User: What is the target, and where does the binder sit on it?

Expert: The target is a phosphatidic acid phosphatase type 2/haloperoxidase domain-containing protein. The site is a mostly helical surface, mixing aromatic and aliphatic side chains with polar and charged ones. All the structures and binding effects discussed here are computed, and none is measured.

User: Here is the target sequence: MKKILLVVLLFFLIQKTHAQQTDSISNHKKLTYKSFILPTALIGSGVILFNSQLNKNIQQDSQSFFGSNFNTRIDDATLFVPALQIYAGKFLGFQPKNDFKHQTIDLATANTISYIVVTAIKHAVKAHRPDGSDRLSFPSGHTALAFTNAALLYQEYKDANFWYASSGFVFATATGILRVANNKHYTSDVLTGAGIGLASGILVSHFNPFQKLRFGKKNKTSAFVYPQIGNQMGIGAIIKPNF

And here is the starting minibinder, 66 residues long: WSLSVAKELIKIVQKIIPKIEERLKELYERGDEDDKDEIEELEDMLDTMENITIFFQTMAIILANM

How do they meet?

Expert: The binder has two helices. The second supplies most of the interface, running from the target's K90 and F91 past F80 to Y115, while the beginning of the first lies by the target's D76. Each design is compared with the parent sequence, meaning the best one up to that point.

User: Does the M45I design bind less well than the starting sequence?

Expert: No, it is predicted to bind about as well. The binder settles a little differently, but isoleucine rests against the target's F91 just as methionine does, so either hydrophobic side chain seems to serve. The parent sequence keeps M45.

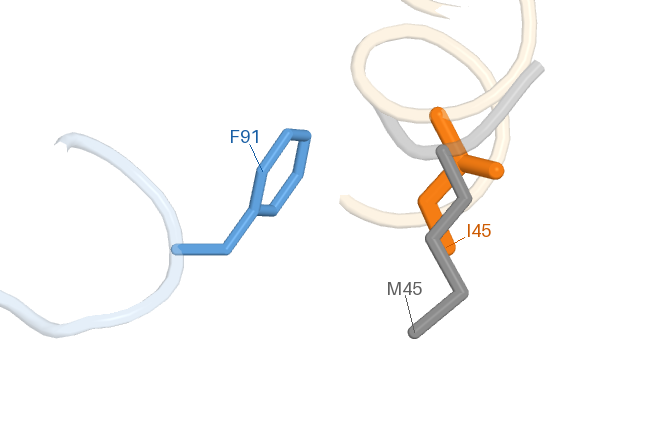
M45I beside the target's F91, with the old side chain in gray, the new one in orange and target residues in blue. Here and below, any dashes link polar atoms that lie close in one sampled model; the discussion ignores those that don't recur across predictions.

User: Consider I62M. Does it raise, lower or preserve binding?

Expert: It lowers predicted binding. Near the end of the second helix, I62 nestles against the target's N111, Y115 and L145. Methionine trades L145 for T112, and the binder moves. Its L63 picks up L145, but its T58 leaves the target's A108, and hydrogen bonds to the target's D76 and Y115 disappear. The longer side chain probably fits this spot less neatly.

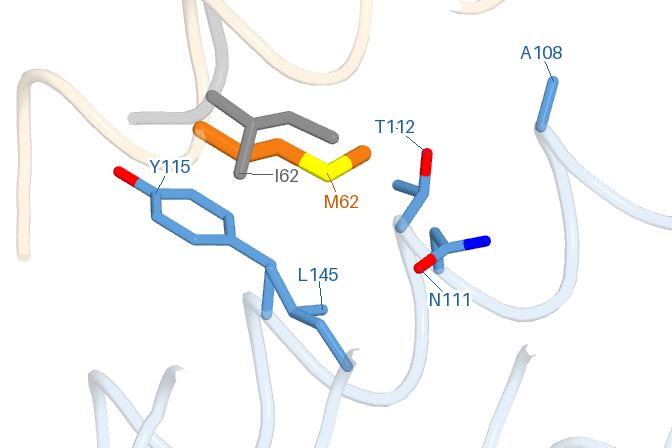
I62M with the target's A108, N111, T112, Y115 and L145.

User: Up, down or flat: how does E50D affect binding?

Expert: Flat, in the prediction. Although the binder's placement changes, neither acid at this second-helix position keeps a lasting contact with the target, which may be why shortening it matters little.

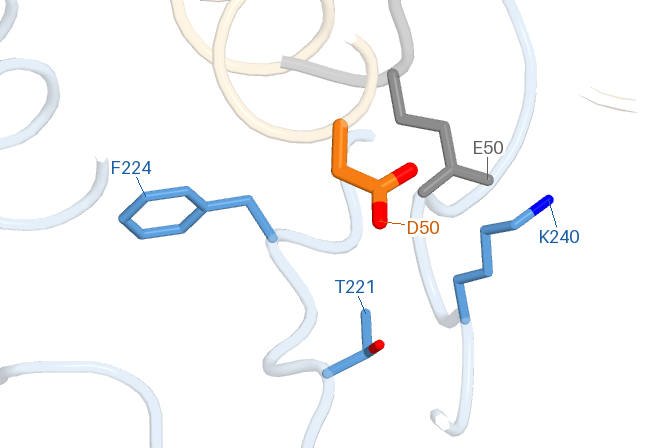
E50D with the target's T221, F224 and K240.

User: What's the verdict on N51S?

Expert: Strongly unfavourable, with much weaker binding expected. N51, in the second helix, lies among the target's Y87, F100, K101 and T104 and hydrogen-bonds to T104. With serine, the binder cannot be placed reliably, so there are no new contacts to interpret. Serine may be too short to do the amide's job.

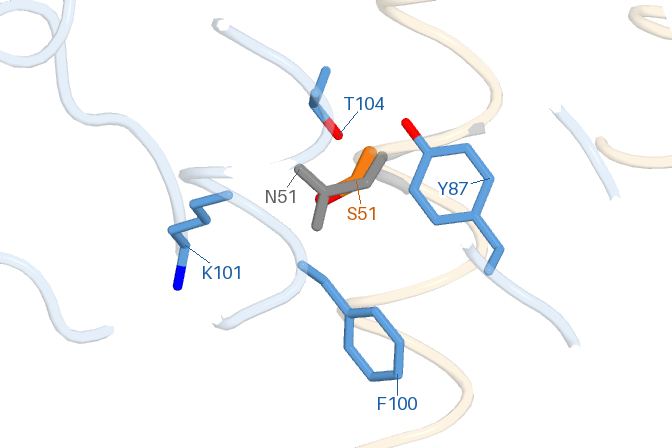
N51S with the target's Y87, F100, K101 and T104.

User: Does N51G retain, exceed or fall short of the parent sequence's binding?

Expert: It is predicted to fall far short, again without a trustworthy bound arrangement. Glycine has no side chain to replace asparagine's packing or its hydrogen bond to the target's T104, and its flexibility may also loosen the helix.

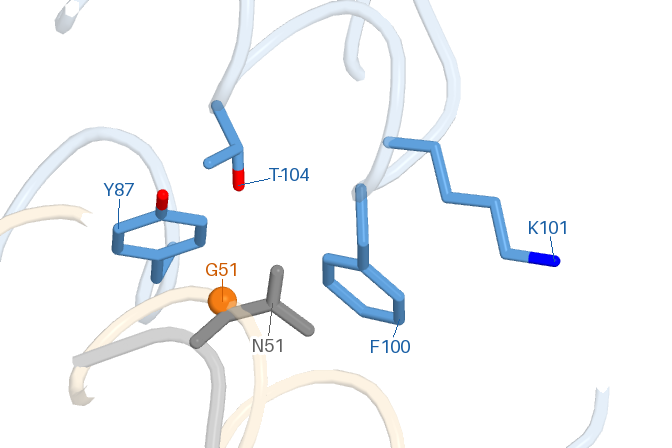
N51G with the target's Y87, F100, K101 and T104.

User: Does the T48A design bind less well than the parent sequence?

Expert: No, it is predicted to bind far better. About a turn before the binder's N51, threonine touches the target's Y87 and F91, whereas alanine touches F91 and F100. N51 also loses its contact with Y87. A small methyl group plausibly sits more comfortably among these rings than a branched, partly polar side chain, and alanine favours helices. T48A is carried forward.

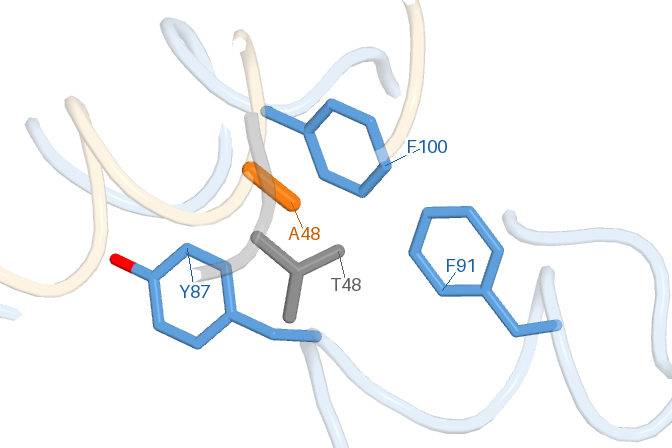
T48A with the target's Y87, F91 and F100.

User: Take F56L. Does it raise, lower or preserve binding?

Expert: It raises computed binding. On the second helix, phenylalanine meets the target's F80 and L84. Leucine keeps only F80, while the binder's N51 regains the target's Y87. The smaller side chain may let the helix seat better while still covering F80 with a hydrophobic surface. F56L joins T48A in the parent sequence.

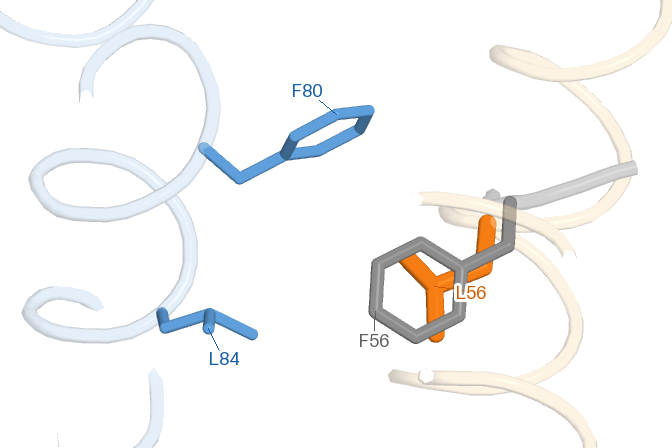
F56L with the target's F80 and L84.

User: Is binding up, down or flat with I62N?

Expert: Down, as modelled. Asparagine stays against the target's Y115 and hydrogen-bonds to T112, but gives up isoleucine's contacts with N111 and L145. The binder's F55 and L63 also lose the target's Y87 and F80, respectively. The new hydrogen bond apparently cannot repay the lost packing.

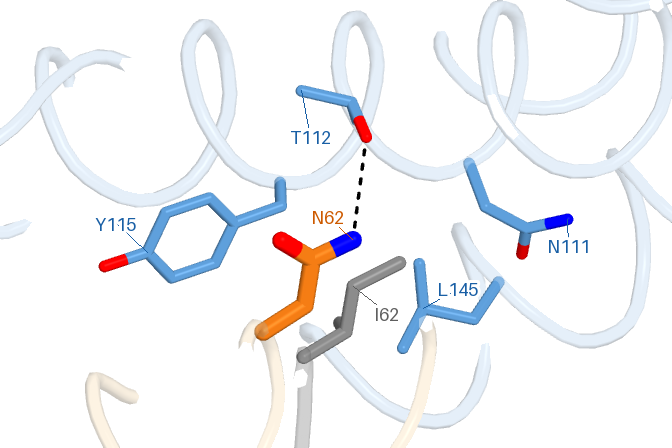
I62N with the target's N111, T112, Y115 and L145.

User: What's the verdict on A48V?

Expert: Unfavourable, with weaker predicted binding. Valine keeps alanine's contacts with the target's F91 and F100 and adds Y87, so touching more does not guarantee a gain. Like threonine, valine branches right next to the backbone, suggesting that this shape crowds the rings or suits the helix less well. A48 stays.

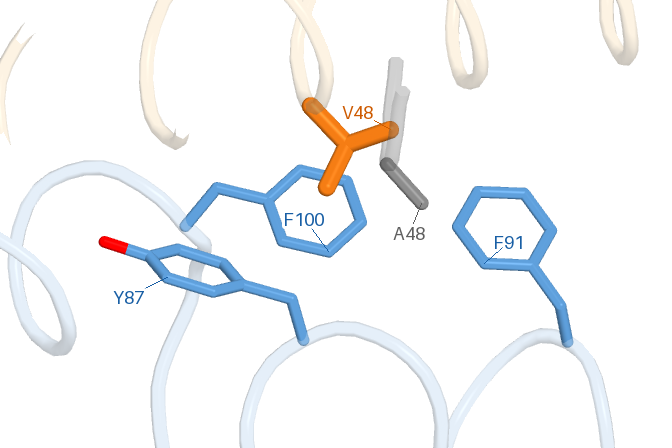
A48V with the target's Y87, F91 and F100.

User: Does D47K retain, exceed or fall short of the parent sequence's binding?

Expert: It is expected to retain it. The binder repositions, yet lysine leans on the target's F100 as aspartate does. Charge seems unimportant at this second-helix position, and the parent sequence keeps D47.

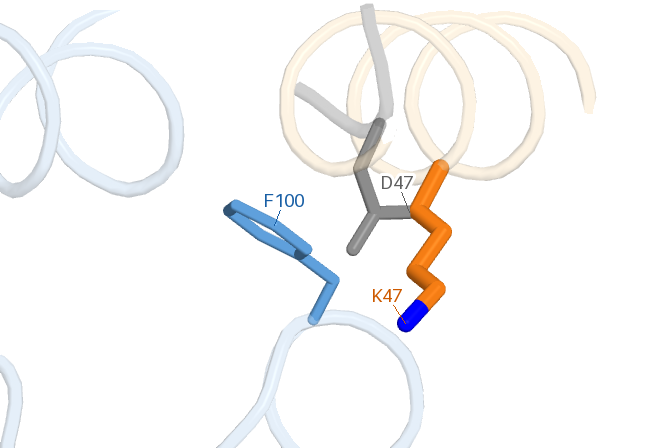
D47K with the target's F100.

User: Does the D44N mutation weaken binding?

Expert: No, modelled binding is about the same. D44, on the second helix, forms a salt bridge with the target's K90 and touches F91. With neutral asparagine the binder adjusts its position, losing the bridge but keeping F91. The ion pair may add little because water competes for both charges.

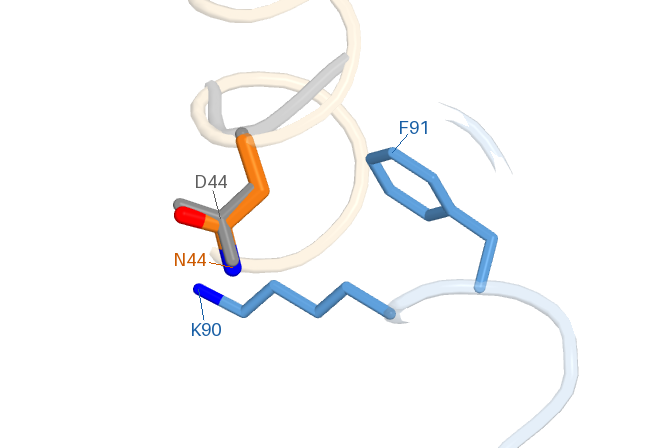
D44N with the target's K90 and F91, the old binder overlaid on the new placement.

User: Consider N51Q. Is binding raised, lowered or preserved?

Expert: Preserved, according to the prediction. Glutamine keeps asparagine's contacts with the target's Y87, F100 and T104, including the hydrogen bond, and also reaches K101. Farther along, the binder's I62 loses the target's L145. Set beside serine and glycine, this suggests that the amide matters and a little extra length is tolerated. N51 stays.

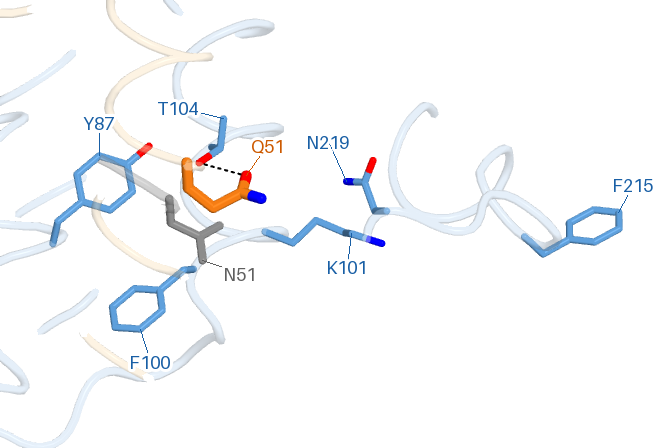
N51Q with target residues including Y87, F100, K101 and T104.

User: Up, down or flat for L46I?

Expert: Predicted binding is flat. Neither leucine nor isoleucine at this second-helix position consistently touches the target. A salt bridge appears between the binder's E50 and the target's K240, but brings no evident benefit.

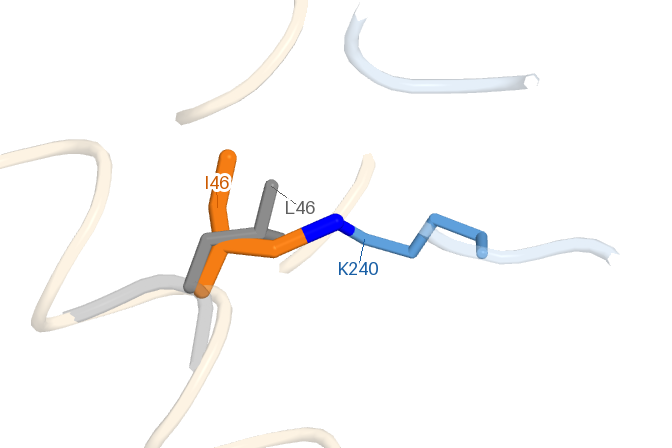
L46I with the target's K240, the old binder overlaid on the new placement.

User: What's the verdict on M59N?

Expert: Very unfavourable: computed binding is far weaker. From the second helix, M59 spans the target's F80, N111 and L145. Asparagine touches only F80, and the binder is displaced. A long, flexible, nonpolar side chain probably fills this space, where a short amide leaves a gap and is costly to bury.

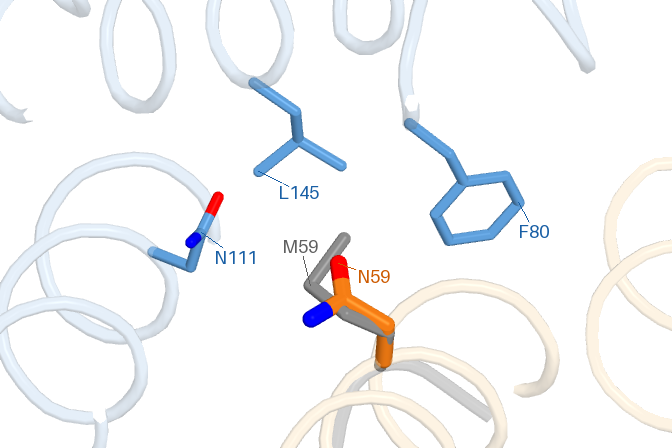
M59N with the target's F80, N111 and L145.

User: Does N51T match, exceed or fall short of the parent sequence?

Expert: It falls far short in predicted binding. Threonine touches the target's K101 and T104 but loses Y87, F100 and the hydrogen bond to T104. The binder realigns, gaining a salt bridge from its D47 to the target's K101 and contacts with the target's A108 and H142. Meanwhile its S2 loses the hydrogen bond to H142, and its V5 leaves the target's D76 and F80. As with serine, a short hydroxyl side chain seems a poor substitute for an amide.

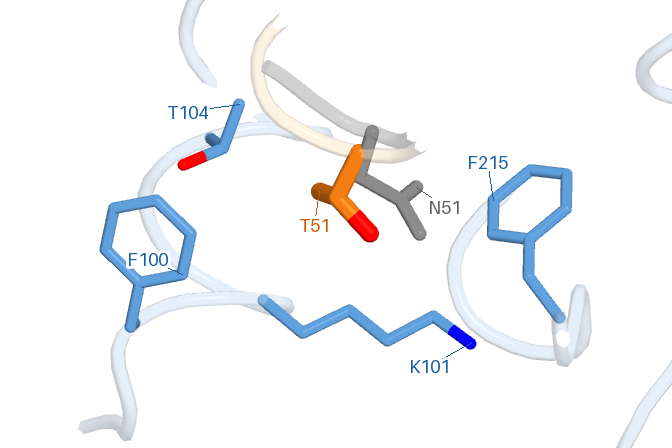
N51T with the target's F100, K101, T104 and F215, the old binder overlaid on the new placement.

User: Does the I54N design bind less well than the parent sequence?

Expert: No, it is expected to bind about as well. Isoleucine on the second helix rests against the target's T104, while asparagine only grazes it. That contact appears to contribute little, and the parent sequence is unchanged.

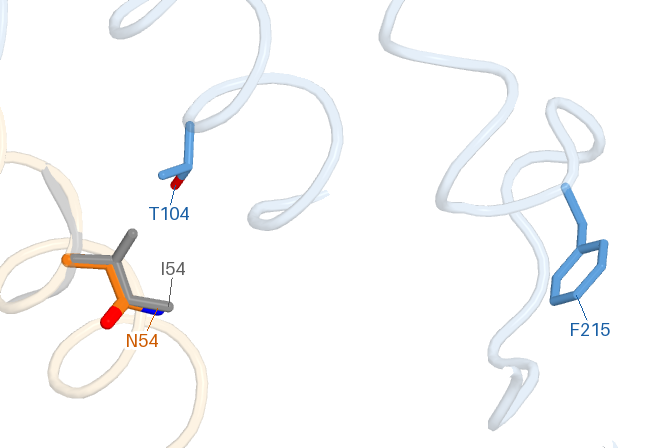
I54N with the target's T104 and F215.

User: Take F55Y. Does it raise, lower or preserve binding?

Expert: It preserves modelled binding. Either ring extends from the second helix to the target's F80, A83, Y87 and L107. Tyrosine adds a hydrogen bond to the target's N149, perhaps just offsetting the cost of taking its hydroxyl out of water. F55 stays.

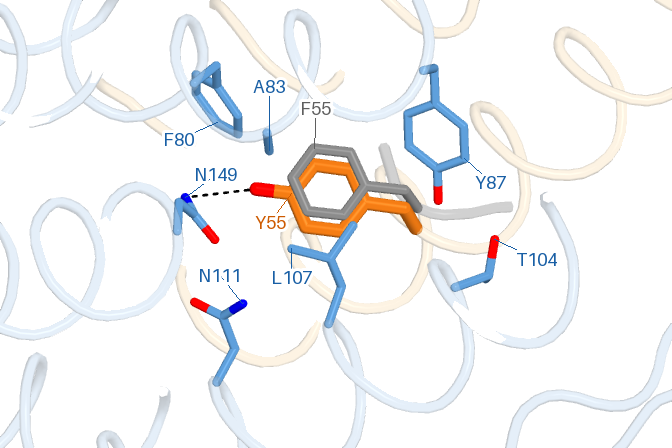
F55Y with target residues including F80, A83, Y87, L107 and N149.

User: Up, down or flat: how does W1S affect binding?

Expert: Up, in the prediction. At the binder's N-terminus, just before the first helix, tryptophan merely brushes the target's R73 and D76. With serine the binder reseats, and residue 1 makes a backbone hydrogen bond to D76, although the binder's S2 loses its packing there. Removing a bulky, little-used ring may let the backbone approach, so the gain need not depend on serine's hydroxyl. W1S is carried forward.

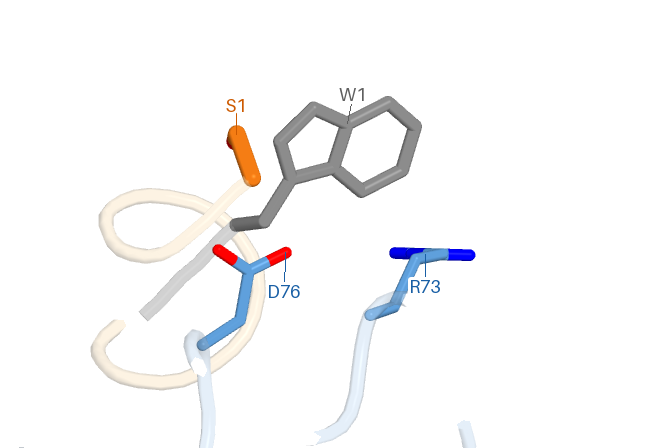
W1S with the target's R73 and D76.

User: Which design is best overall?

Expert: The one combining W1S, T48A and F56L. It is predicted to bind far better than the starting sequence, and its interface is modelled with confidence.

Its sequence is: SSLSVAKELIKIVQKIIPKIEERLKELYERGDEDDKDEIEELEDMLDAMENITIFLQTMAIILANM

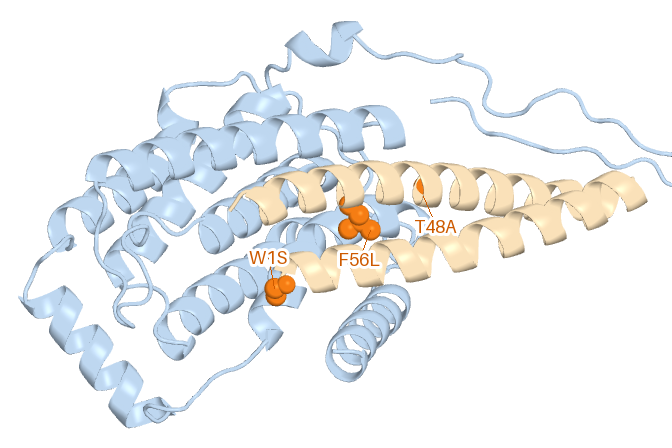
The whole final complex, with the target in pale blue, the binder in pale orange and the side chains changed by W1S, T48A and F56L as orange spheres.

User: So what does this target want from a binder?

Expert: The predictions favour a helix that lays well-sized hydrophobic side chains along the site, around a polar anchor. That anchor is an amide at binder position 51, asparagine or glutamine, hydrogen-bonded to the target's T104. Methionine at 59 and isoleucine at 62 cover the target's N111 and L145, while either phenylalanine or tyrosine serves at 55.

Smaller residues are favoured elsewhere: alanine at 48 against the target's F91 and F100, leucine at 56 against its F80, and serine at 1 beside its D76. Binder positions 44, 45, 46, 47, 50 and 54 each tolerate the one mutation tried, and gaining or losing a salt bridge at the edge makes little predicted difference.

The predictions argue against glycine, serine or threonine at 51, threonine or valine at 48, asparagine at 59 or 62, and methionine at 62. They also disfavour the bulky starting rings at 1 and 56.